The target is a carboxymuconolactone decarboxylase-like domain-containing protein from Bacteroidota. Its site is mostly helical, with flanking loops, and mixes nonpolar surfaces with charged and hydrogen-bonding groups.

Target sequence: MAVIFKVPSHGEVAPEAQATFDFLTKATGKVPNLYATIGYSANALNSYMAYVQAQAKGSFHGKEREAVYLIVSQLNGCEYCLASHTASAMRFGWTEDETLALRAGTYQKGEWQLIYKIIKSVIENRGEVAGDLLNEFFEYGYHEKELMDLMVLINLMTFTNYAYRLTKIPIDFPAAKPVK

Starting 65-residue minibinder: MMNEEAKEELKELLEKYYEDIDEEKAKQILKEYKSGDPNTRFNIIQGPQMSKGDAEKFLKLVEKL

Predicted starting complex, target first:
């Protein structure tokens, strides 16, 4: 029998999640369906929000973070996260065609082939990355700090990717184009 | 007419989260927030992962400007 998940209303979540719903409504006018659904657990929602906000001080700036989020979301197959992060990535200066190339692993400029291969290996091999690929990462000019910050981004995006794939609640952002 | 002090505060706040912020870009983000739908507002606030405190500061600057 199929289980159907519903997006909870404000009254169906605990007060600590209601406070987060109120903040998002005041600041933006919406509580995205995925955030609301994670909010069945106030702990999960508020922990995720704090984790994400801390990444503003990490090694990867907003434009770079959005590229990582698109690559991770494509590899994990999260249509919701692809929809929401395509719009955000374009706000940070990615063109739509560039977002498609990032997702496909074909964006040739700068570090993005290297980053794609590392992300793909982490996801497909449960964290394992070949030593020669790690050497390329360090030779590019990154250090262990950037490697750990990349791991954080992979894992926090995977959390929301899996939360969506588990629940399949309606997507409330414009759909992203498919990779051809 | 924008208050010059508030304009500088907005630019400094946005520099924490967005790259290559200048006066024109900060003004554009403000305009997009004021006229935007909830998806646009969400992307402006949550896309860069603003802290709650900085988001509240941003909202106060929107009121002034």
């Amino acid at each position: 029998m199929a289980v159907i998940f519903k997006v909870p209303s404000h009254g169906e979540v605990a007060p600590e999640a209601q406070a987060t719903f109120d903040f998002l409504t005041k600041a933006t006018g919406k509580v995205p369906n995925l955030y609301a659904t994670i909010g069945y657990s106030a702990n999960a929602l508020n922990s995720y929000m704090a984790y994400v906000q801390a990444q503003a001080k990490g090694s990867f700036h907003g434009k770079e973070r959005e590229a990582v989020y698109l690559i991770v979301s494509q590899l994990n197959g999260c249509e919701y996260c692809l929809a929401s992060h395509t719009a955000s990535a374009m706000r940070f200066g990615w063109t739509e065609d560039e977002t498609l190339a990032l997702r496909a692993g074909t964006y040739q400029k700068g570090e993005w082939q290297l980053i794609y291969k590392i992300i793909k290996s982490v996801i497909e091999n449960r964290g394992e990355v070949a030593g020669d690929l790690l050497n390329e990462f360090f030779e590019y000019g990154y250090h262990e700090k950037e490697l750990m910050d990349l791991m954080v981004l992979i894992n926090l995006m995977t959390f929301t990717n899996y939360a969506y794939r588990l629940t399949k609640i309606p997507i409330d952002f414009p759909a992203a184009k498919p990779v051809k | 007419m924008m208050n010059e002090e508030a304009k500088e505060e907005l630019k400094e706040l946005l520099e924490k989260y967005y790259e290559d912020i200048d006066e024109e870009k900060a003004k554009q983000i403000l305009k997009e927030y004021k006229s935007g739908d909830p998806n646009t507002r969400f992307n402006i606030i949550q896309g860069p992962q603003m802290s709650k405190g900085d988001a509240e500061k941003f909202l106060k600057l929107v009121e002034k400007l």

Initially, the binder's third helix lay between target Thr28, Phe173 and Arg91, the following loop reached target Val52, Arg65 and Tyr69, and the fourth helix covered target Phe23. All structures and binding effects described here were computed, and experiments might show otherwise. Each variant was made by changing the running best, at first the starting binder.

## Variant 1

Tyr17→Met/Arg41→Gly made binding far less likely, by the model. Binder Tyr17 had rested against target Ala56, and binder Arg41 against target Thr28. The variant could not be placed reliably, so it is only an inference that glycine removed useful packing or loosened the third helix.

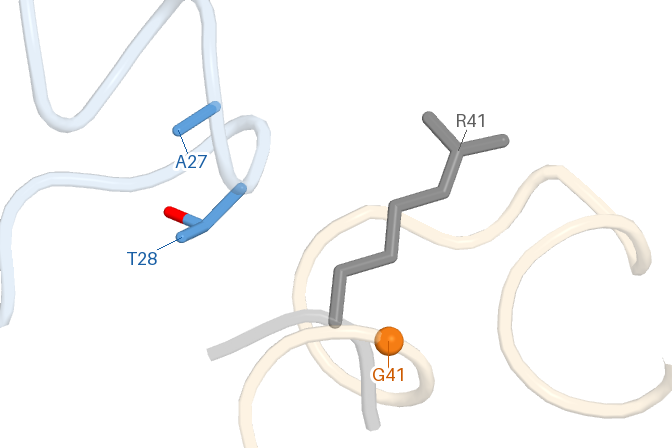
Arg41→Gly near target Ala27 and Thr28, overlaid on the earlier pose, with the old side chain gray, the new orange and the target blue. Throughout, dashed lines are the polar contacts of just the one model drawn; the text goes by what most predictions agree on, which may be fewer bonds.

## Variant 2

Predicted affinity was lower with Tyr18→Phe/Ile45→Phe. Binder Phe18 still met target Arg91 and Phe92, while binder Phe45 reached target Ala27 as well as Thr28. However, contacts with target Gly29, Leu24 and the Val52 backbone were lost, suggesting that the bulkier ring at 45 displaced its neighbours.

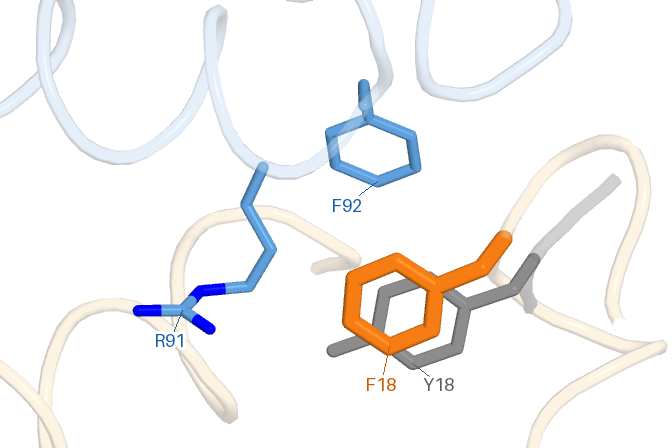
Tyr18→Phe beside target Arg91 and Phe92.

## Variant 3

Arg41→Tyr/Ile44→Val/Met50→Ala/Leu59→Phe was predicted to be strongly deleterious. The original residues had touched target Thr28, Arg91, Gln53, Lys26 and Ala27, spanning much of the site. No dependable pose emerged to show which change mattered.

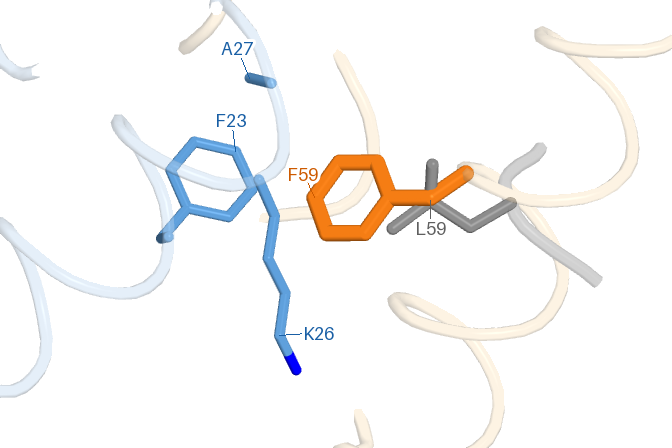
Leu59→Phe beside target Phe23, Lys26 and Ala27.

## Variant 4

With Glu19→Leu/Ile45→Ala/Lys52→Gln/Leu59→His, predicted affinity was much lower. The replaced residues had met target His61 and the helix bearing Phe23, Lys26, Ala27 and Thr28. Alanine and histidine may have provided less nonpolar cover for that helix, but the new pose was too uncertain to tell.

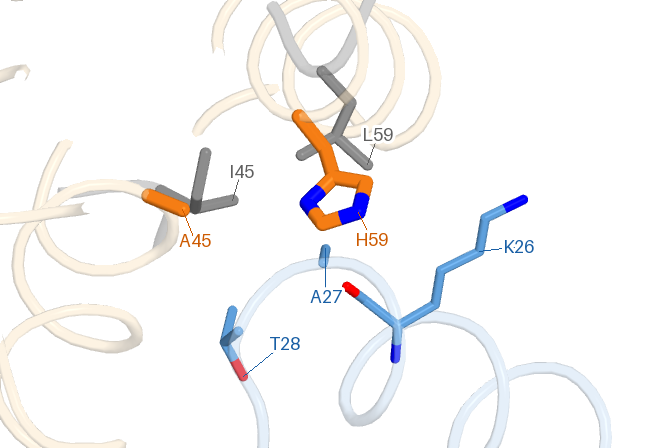
Leu59→His and Ile45→Ala near target Lys26, Ala27 and Thr28.

## Variant 5

The model judged Glu32→Val/Gly47→Ala far less likely to bind. Binder Ala47 fitted more closely against target Ser88 and Phe92, but target Arg91 lost its salt bridge to binder Glu32 and its contact with binder Ile44. Removing the arginine's charge partner plausibly cost more than the added methyl group returned.

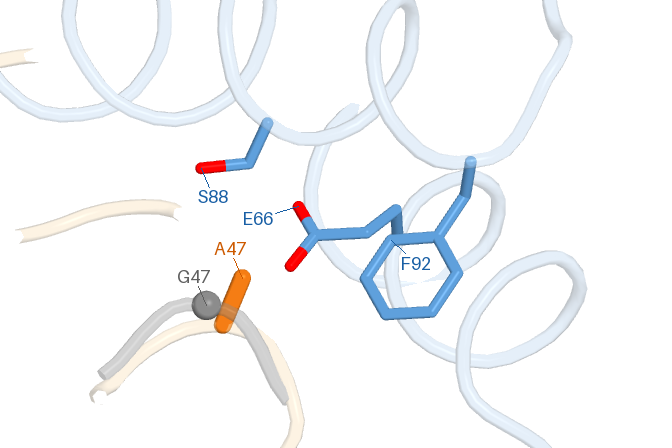
Gly47→Ala among target Glu66, Ser88 and Phe92.

## Variant 6

Asn39→Tyr/Asn43→Ala lowered predicted affinity. Binder Tyr39 exchanged a hydrogen bond to target Lys30 for one to the target's Asp172 backbone and spread along that loop. Binder Ala43 largely withdrew from target Ser88, and binder Ile45 left target Thr28, losses that may have outweighed the new loop contacts.

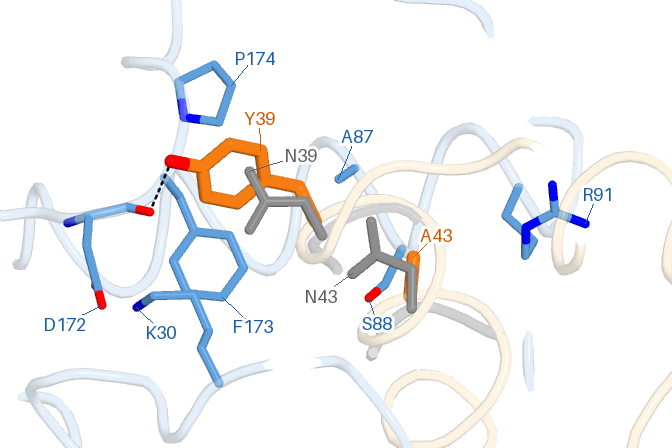
Asn39→Tyr/Asn43→Ala with target Lys30, Ser88, Asp172 and Phe173.

## Variant 7

A large fall in predicted affinity followed Arg41→Asp/Phe42→Gln/Met50→Asn/Lys52→Ala. Binder Phe42 had nestled among target Thr28, Pro32, Tyr35 and Phe173, a largely nonpolar pocket that glutamine would probably fill poorly. The other changed positions had also touched the target, and no trustworthy pose was obtained.

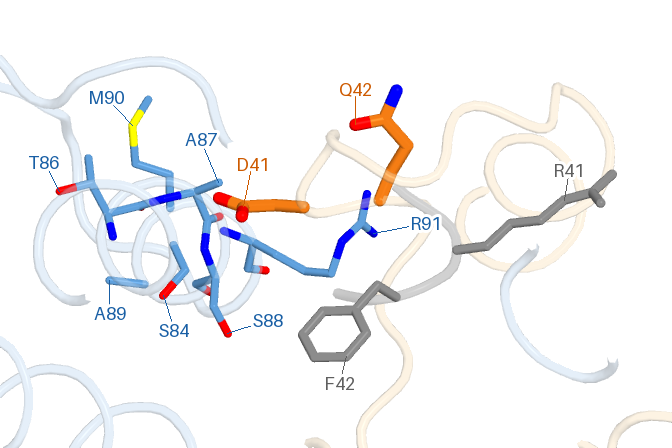
Phe42→Gln and Arg41→Asp overlaid on the earlier pose, with target Ser84, Ala87, Ser88 and Arg91.

## Variant 8

Thr40→Glu/Pro48→Ile was strongly deleterious in the prediction. Binder Glu40 gained a salt bridge to target Arg91, and binder Ile48 kept contact with target Phe92 but lost the backbone hydrogen bond to target Arg65. Contacts with target Ala56 and Gly29 also lapsed, suggesting a wider shift that the new charge pair could not offset.

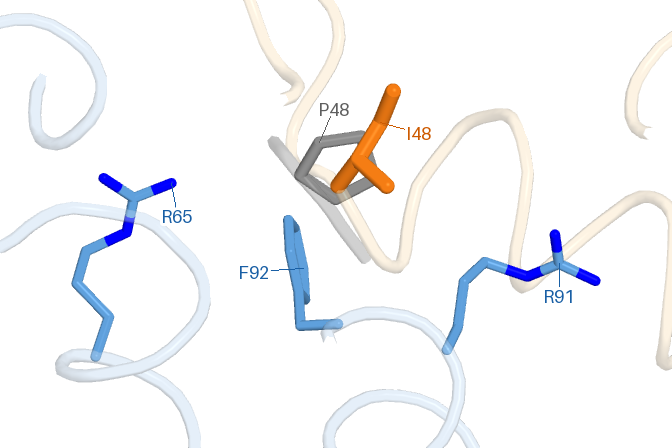
Pro48→Ile near target Arg65, Arg91 and Phe92.

## Variant 9

Asn43→Thr/Pro48→Ala raised predicted affinity and became the running best. Where asparagine had met target Ser88, binder Thr43 also touched target Ala87 and hydrogen-bonded to target Arg91. Its methyl and hydroxyl groups appear suited to this mixed surface, although neither change was tested alone. Binder Ala48 gave up target Phe92 but, unlike isoleucine, retained the backbone bond to target Arg65.

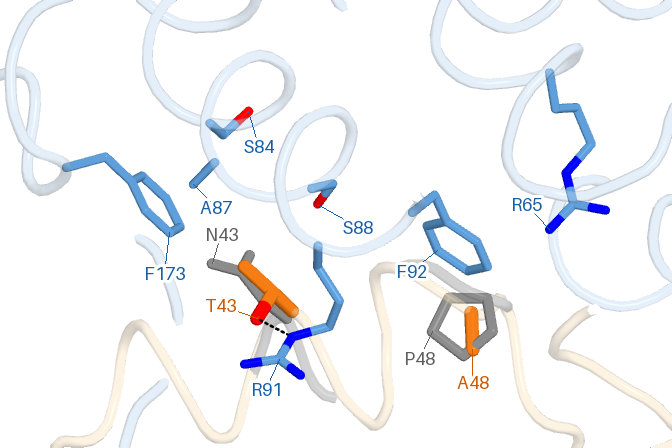
Asn43→Thr/Pro48→Ala with target Arg65, Ala87, Ser88, Arg91 and Phe92.

## Variant 10

By the model, Glu19→Pro/Phe42→Lys/Gln46→Phe/Ser51→Asn was much less likely to bind. Binder Phe46 made broader contact around target Leu24 than glutamine had, but binder Lys42 retained only target Phe173 from the pocket. Replacing the ring there with a flexible, charged chain probably contributed to the decline.

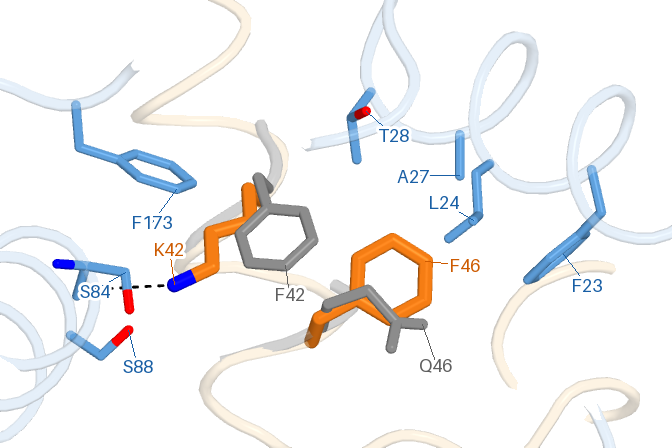
Gln46→Phe and Phe42→Lys near target Phe23, Leu24, Thr28 and Phe173.

## Variant 11

Predicted affinity dropped sharply with Tyr17→Trp/Ile44→Gln. Binder position 17 switched from target Ala56 to Phe92, while binder Gln44 stayed against target Arg91. Lost contacts with target Leu24, Lys26 and the Val52 backbone suggested that the binder had shifted, perhaps to accommodate the larger ring.

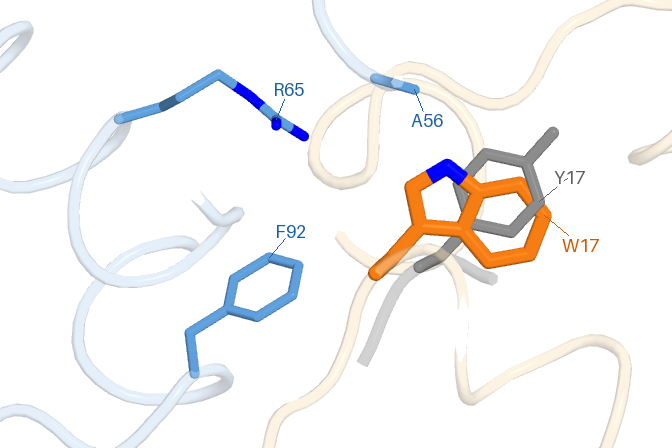
Tyr17→Trp with target Ala56, Arg65 and Phe92.

## Variant 12

Phe42→Trp/Leu59→Val was predicted to be beneficial, and both changes were carried forward. Binder Trp42 kept the phenylalanine's partners and added target Leu24, consistent with a larger aromatic group filling the pocket better. The shorter binder Val59 held target Ala27 but released Lys26, and binder Glu56 came against target Phe23. The contributions of the two changes were not separated.

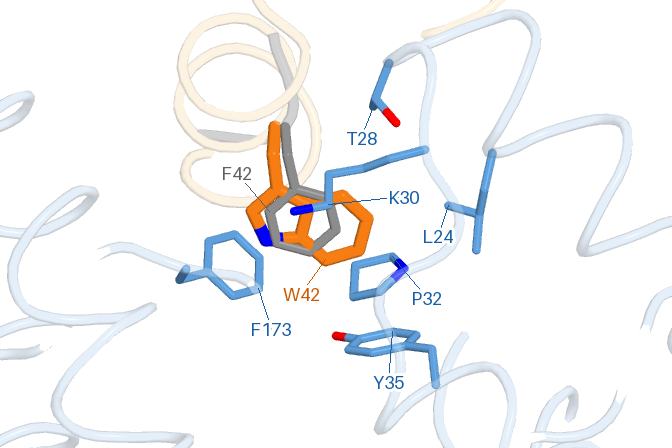
Phe42→Trp among target Leu24, Thr28, Pro32, Tyr35 and Phe173.

## Variant 13

Tyr17→Met/Thr40→Gln/Ile44→Trp/Lys52→Phe gave far lower predicted affinity. Binder Phe52 added target Met49, and binder Trp44 remained on target Arg91. However, binder Met17 had no stable partner and binder Tyr18 left that arginine, so weaker support from the end of the first helix may have been involved.

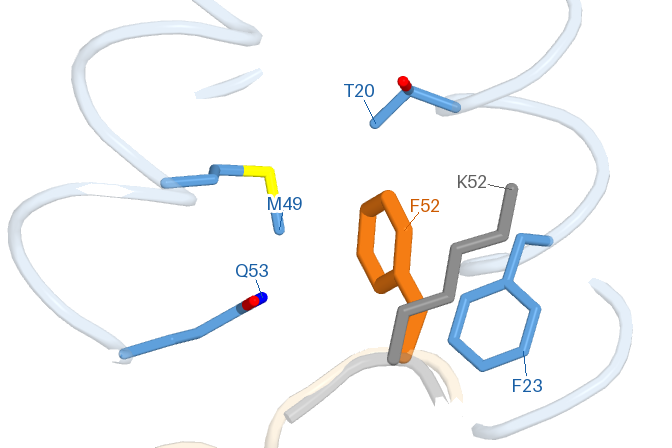
Lys52→Phe near target Thr20, Phe23, Met49 and Gln53.

## Variant 14

Thr40→Lys/Glu56→Leu was predicted to be roughly neutral and was not retained. Binder Lys40, like threonine, only grazed target Arg91. Binder Leu56 kept contact with target Phe23 and extended to Lys26, without an evident net benefit.

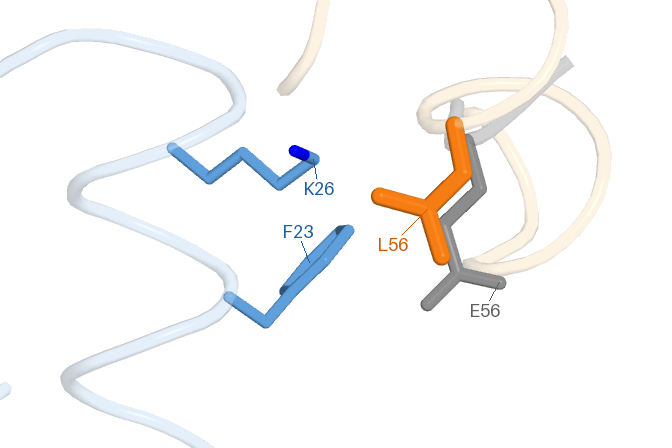
Glu56→Leu beside target Phe23 and Lys26.

## Variant 15

Lys16→Gln/Gln46→Met/Lys52→Gln/Glu56→Leu was more likely to bind, by the model, and became the running best. Binder Met46 retained target Leu24 and added target Met49, plausibly because a flexible nonpolar chain suited these partners. Binder Gln52 stayed on target Phe23, binder Leu56 again reached target Lys26, and position 16 still made no lasting contact. Since Leu56 had appeared in a neutral variant, Met46 is a likely contributor, though it was not isolated.

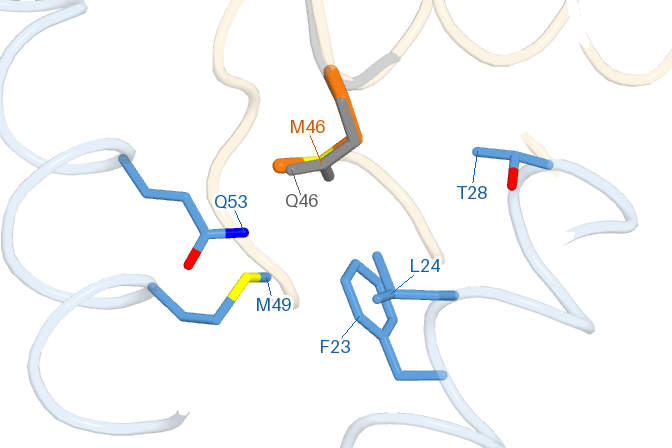
Gln46→Met among target Phe23, Leu24, Thr28, Met49 and Gln53.

## Variant 16

For Tyr33→Leu/Ile44→Glu, predicted affinity was much lower. Binder Glu44 added a salt bridge to target Arg91, but binder Tyr18 lost contact with that residue. Leucine also lacked the hydroxyl with which binder Tyr33 had presumably bonded to the target's Ala27 backbone. Once more, an extra salt bridge apparently failed to compensate for losses elsewhere.

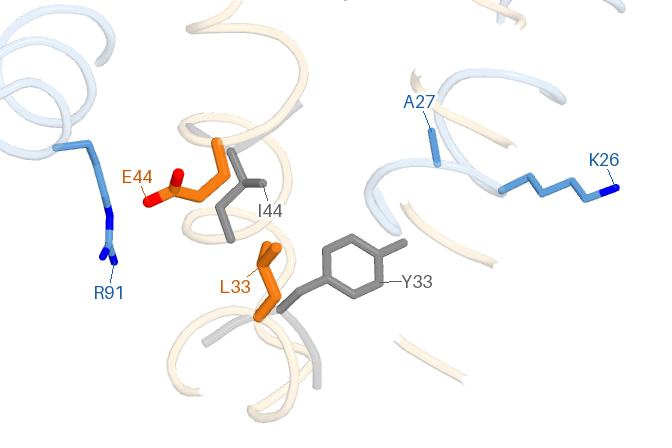
Tyr33→Leu/Ile44→Glu with target Lys26, Ala27 and Arg91.

## Variant 17

The prediction for Arg41→Tyr/Gln49→Trp was strongly deleterious. Binder Tyr41 preserved contact with target Thr28. Binder Trp49 reached target Gln55, Leu153 and Leu156, but forfeited the glutamine's hydrogen bonds to target Arg65, Tyr69 and the Val52 backbone. That polar network may have mattered more than extra hydrophobic contact.

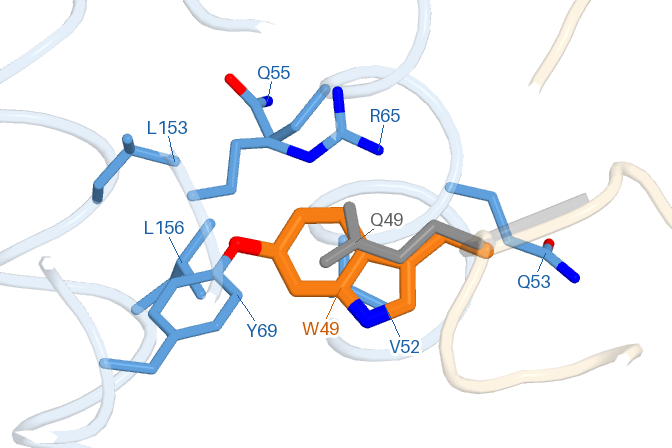
Gln49→Trp among target Val52, Arg65, Tyr69, Leu153 and Leu156.

## Variant 18

Ile29→Ala/Pro38→Gln/Arg41→Phe/Met50→Arg left the design far less likely to bind in the model. Binder Pro38 and Arg41 had covered target Thr28 to Lys30, and the binder's Met50 backbone had bonded to target Gln53. With no reliable placement, the contacts could not explain the result.

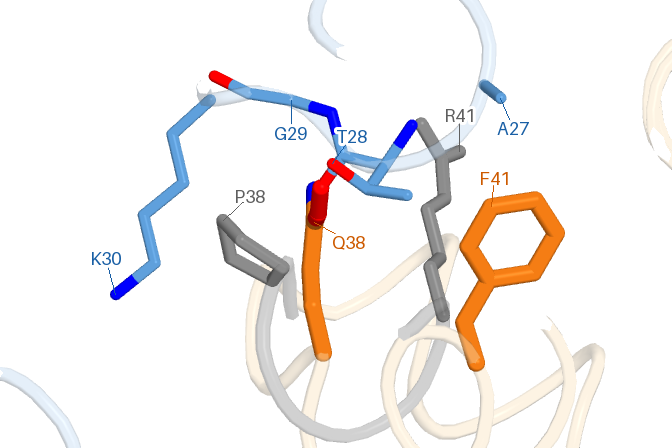
Pro38→Gln and Arg41→Phe near target Ala27, Thr28, Gly29 and Lys30.

## The final design and its interface

Variant 15, which included the changes from variants 9 and 12, was the overall best, with far higher predicted affinity than the starting binder.

Final sequence: MMNEEAKEELKELLEQYYEDIDEEKAKQILKEYKSGDPNTRWTIIMGAQMSQGDALKFVKLVEKL

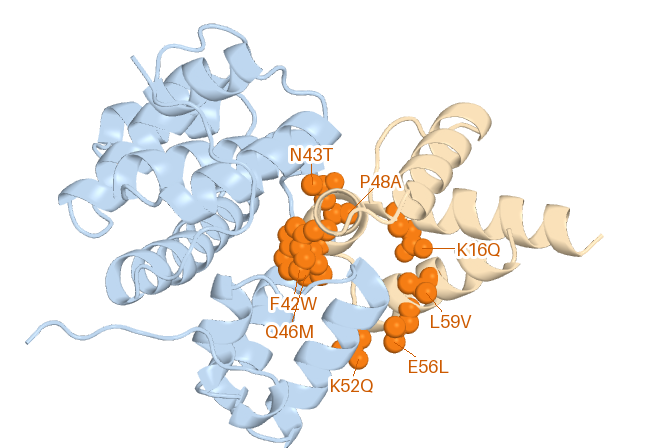
The final complex, with the target pale blue, the binder pale orange and side chains that differ from the start as orange spheres.

Because changes always came in groups, preferences at single positions remain inferences. The predictions favored a binder with a large aromatic residue at 42, in the pocket lined by target Pro32, Tyr35 and Phe173, threonine at 43 beside target Ser88 and Arg91, and a flexible nonpolar residue at 46 against target Leu24 and Met49. In the binder's loop, they favored a small residue at 48, with its backbone bonded to target Arg65, and a hydrogen-bonding glutamine at 49. Aliphatic residues at 56 and 59 were compatible with the target helix bearing Phe23.

The predictions also favored keeping binder Tyr17, Glu32, Tyr33, Arg41 and Ile44, since every variant that replaced one fared much worse. They argued against glutamine or lysine at 42, bulky replacements at 48 or 49, and new packing or salt bridges gained at the expense of the existing hydrogen bonds.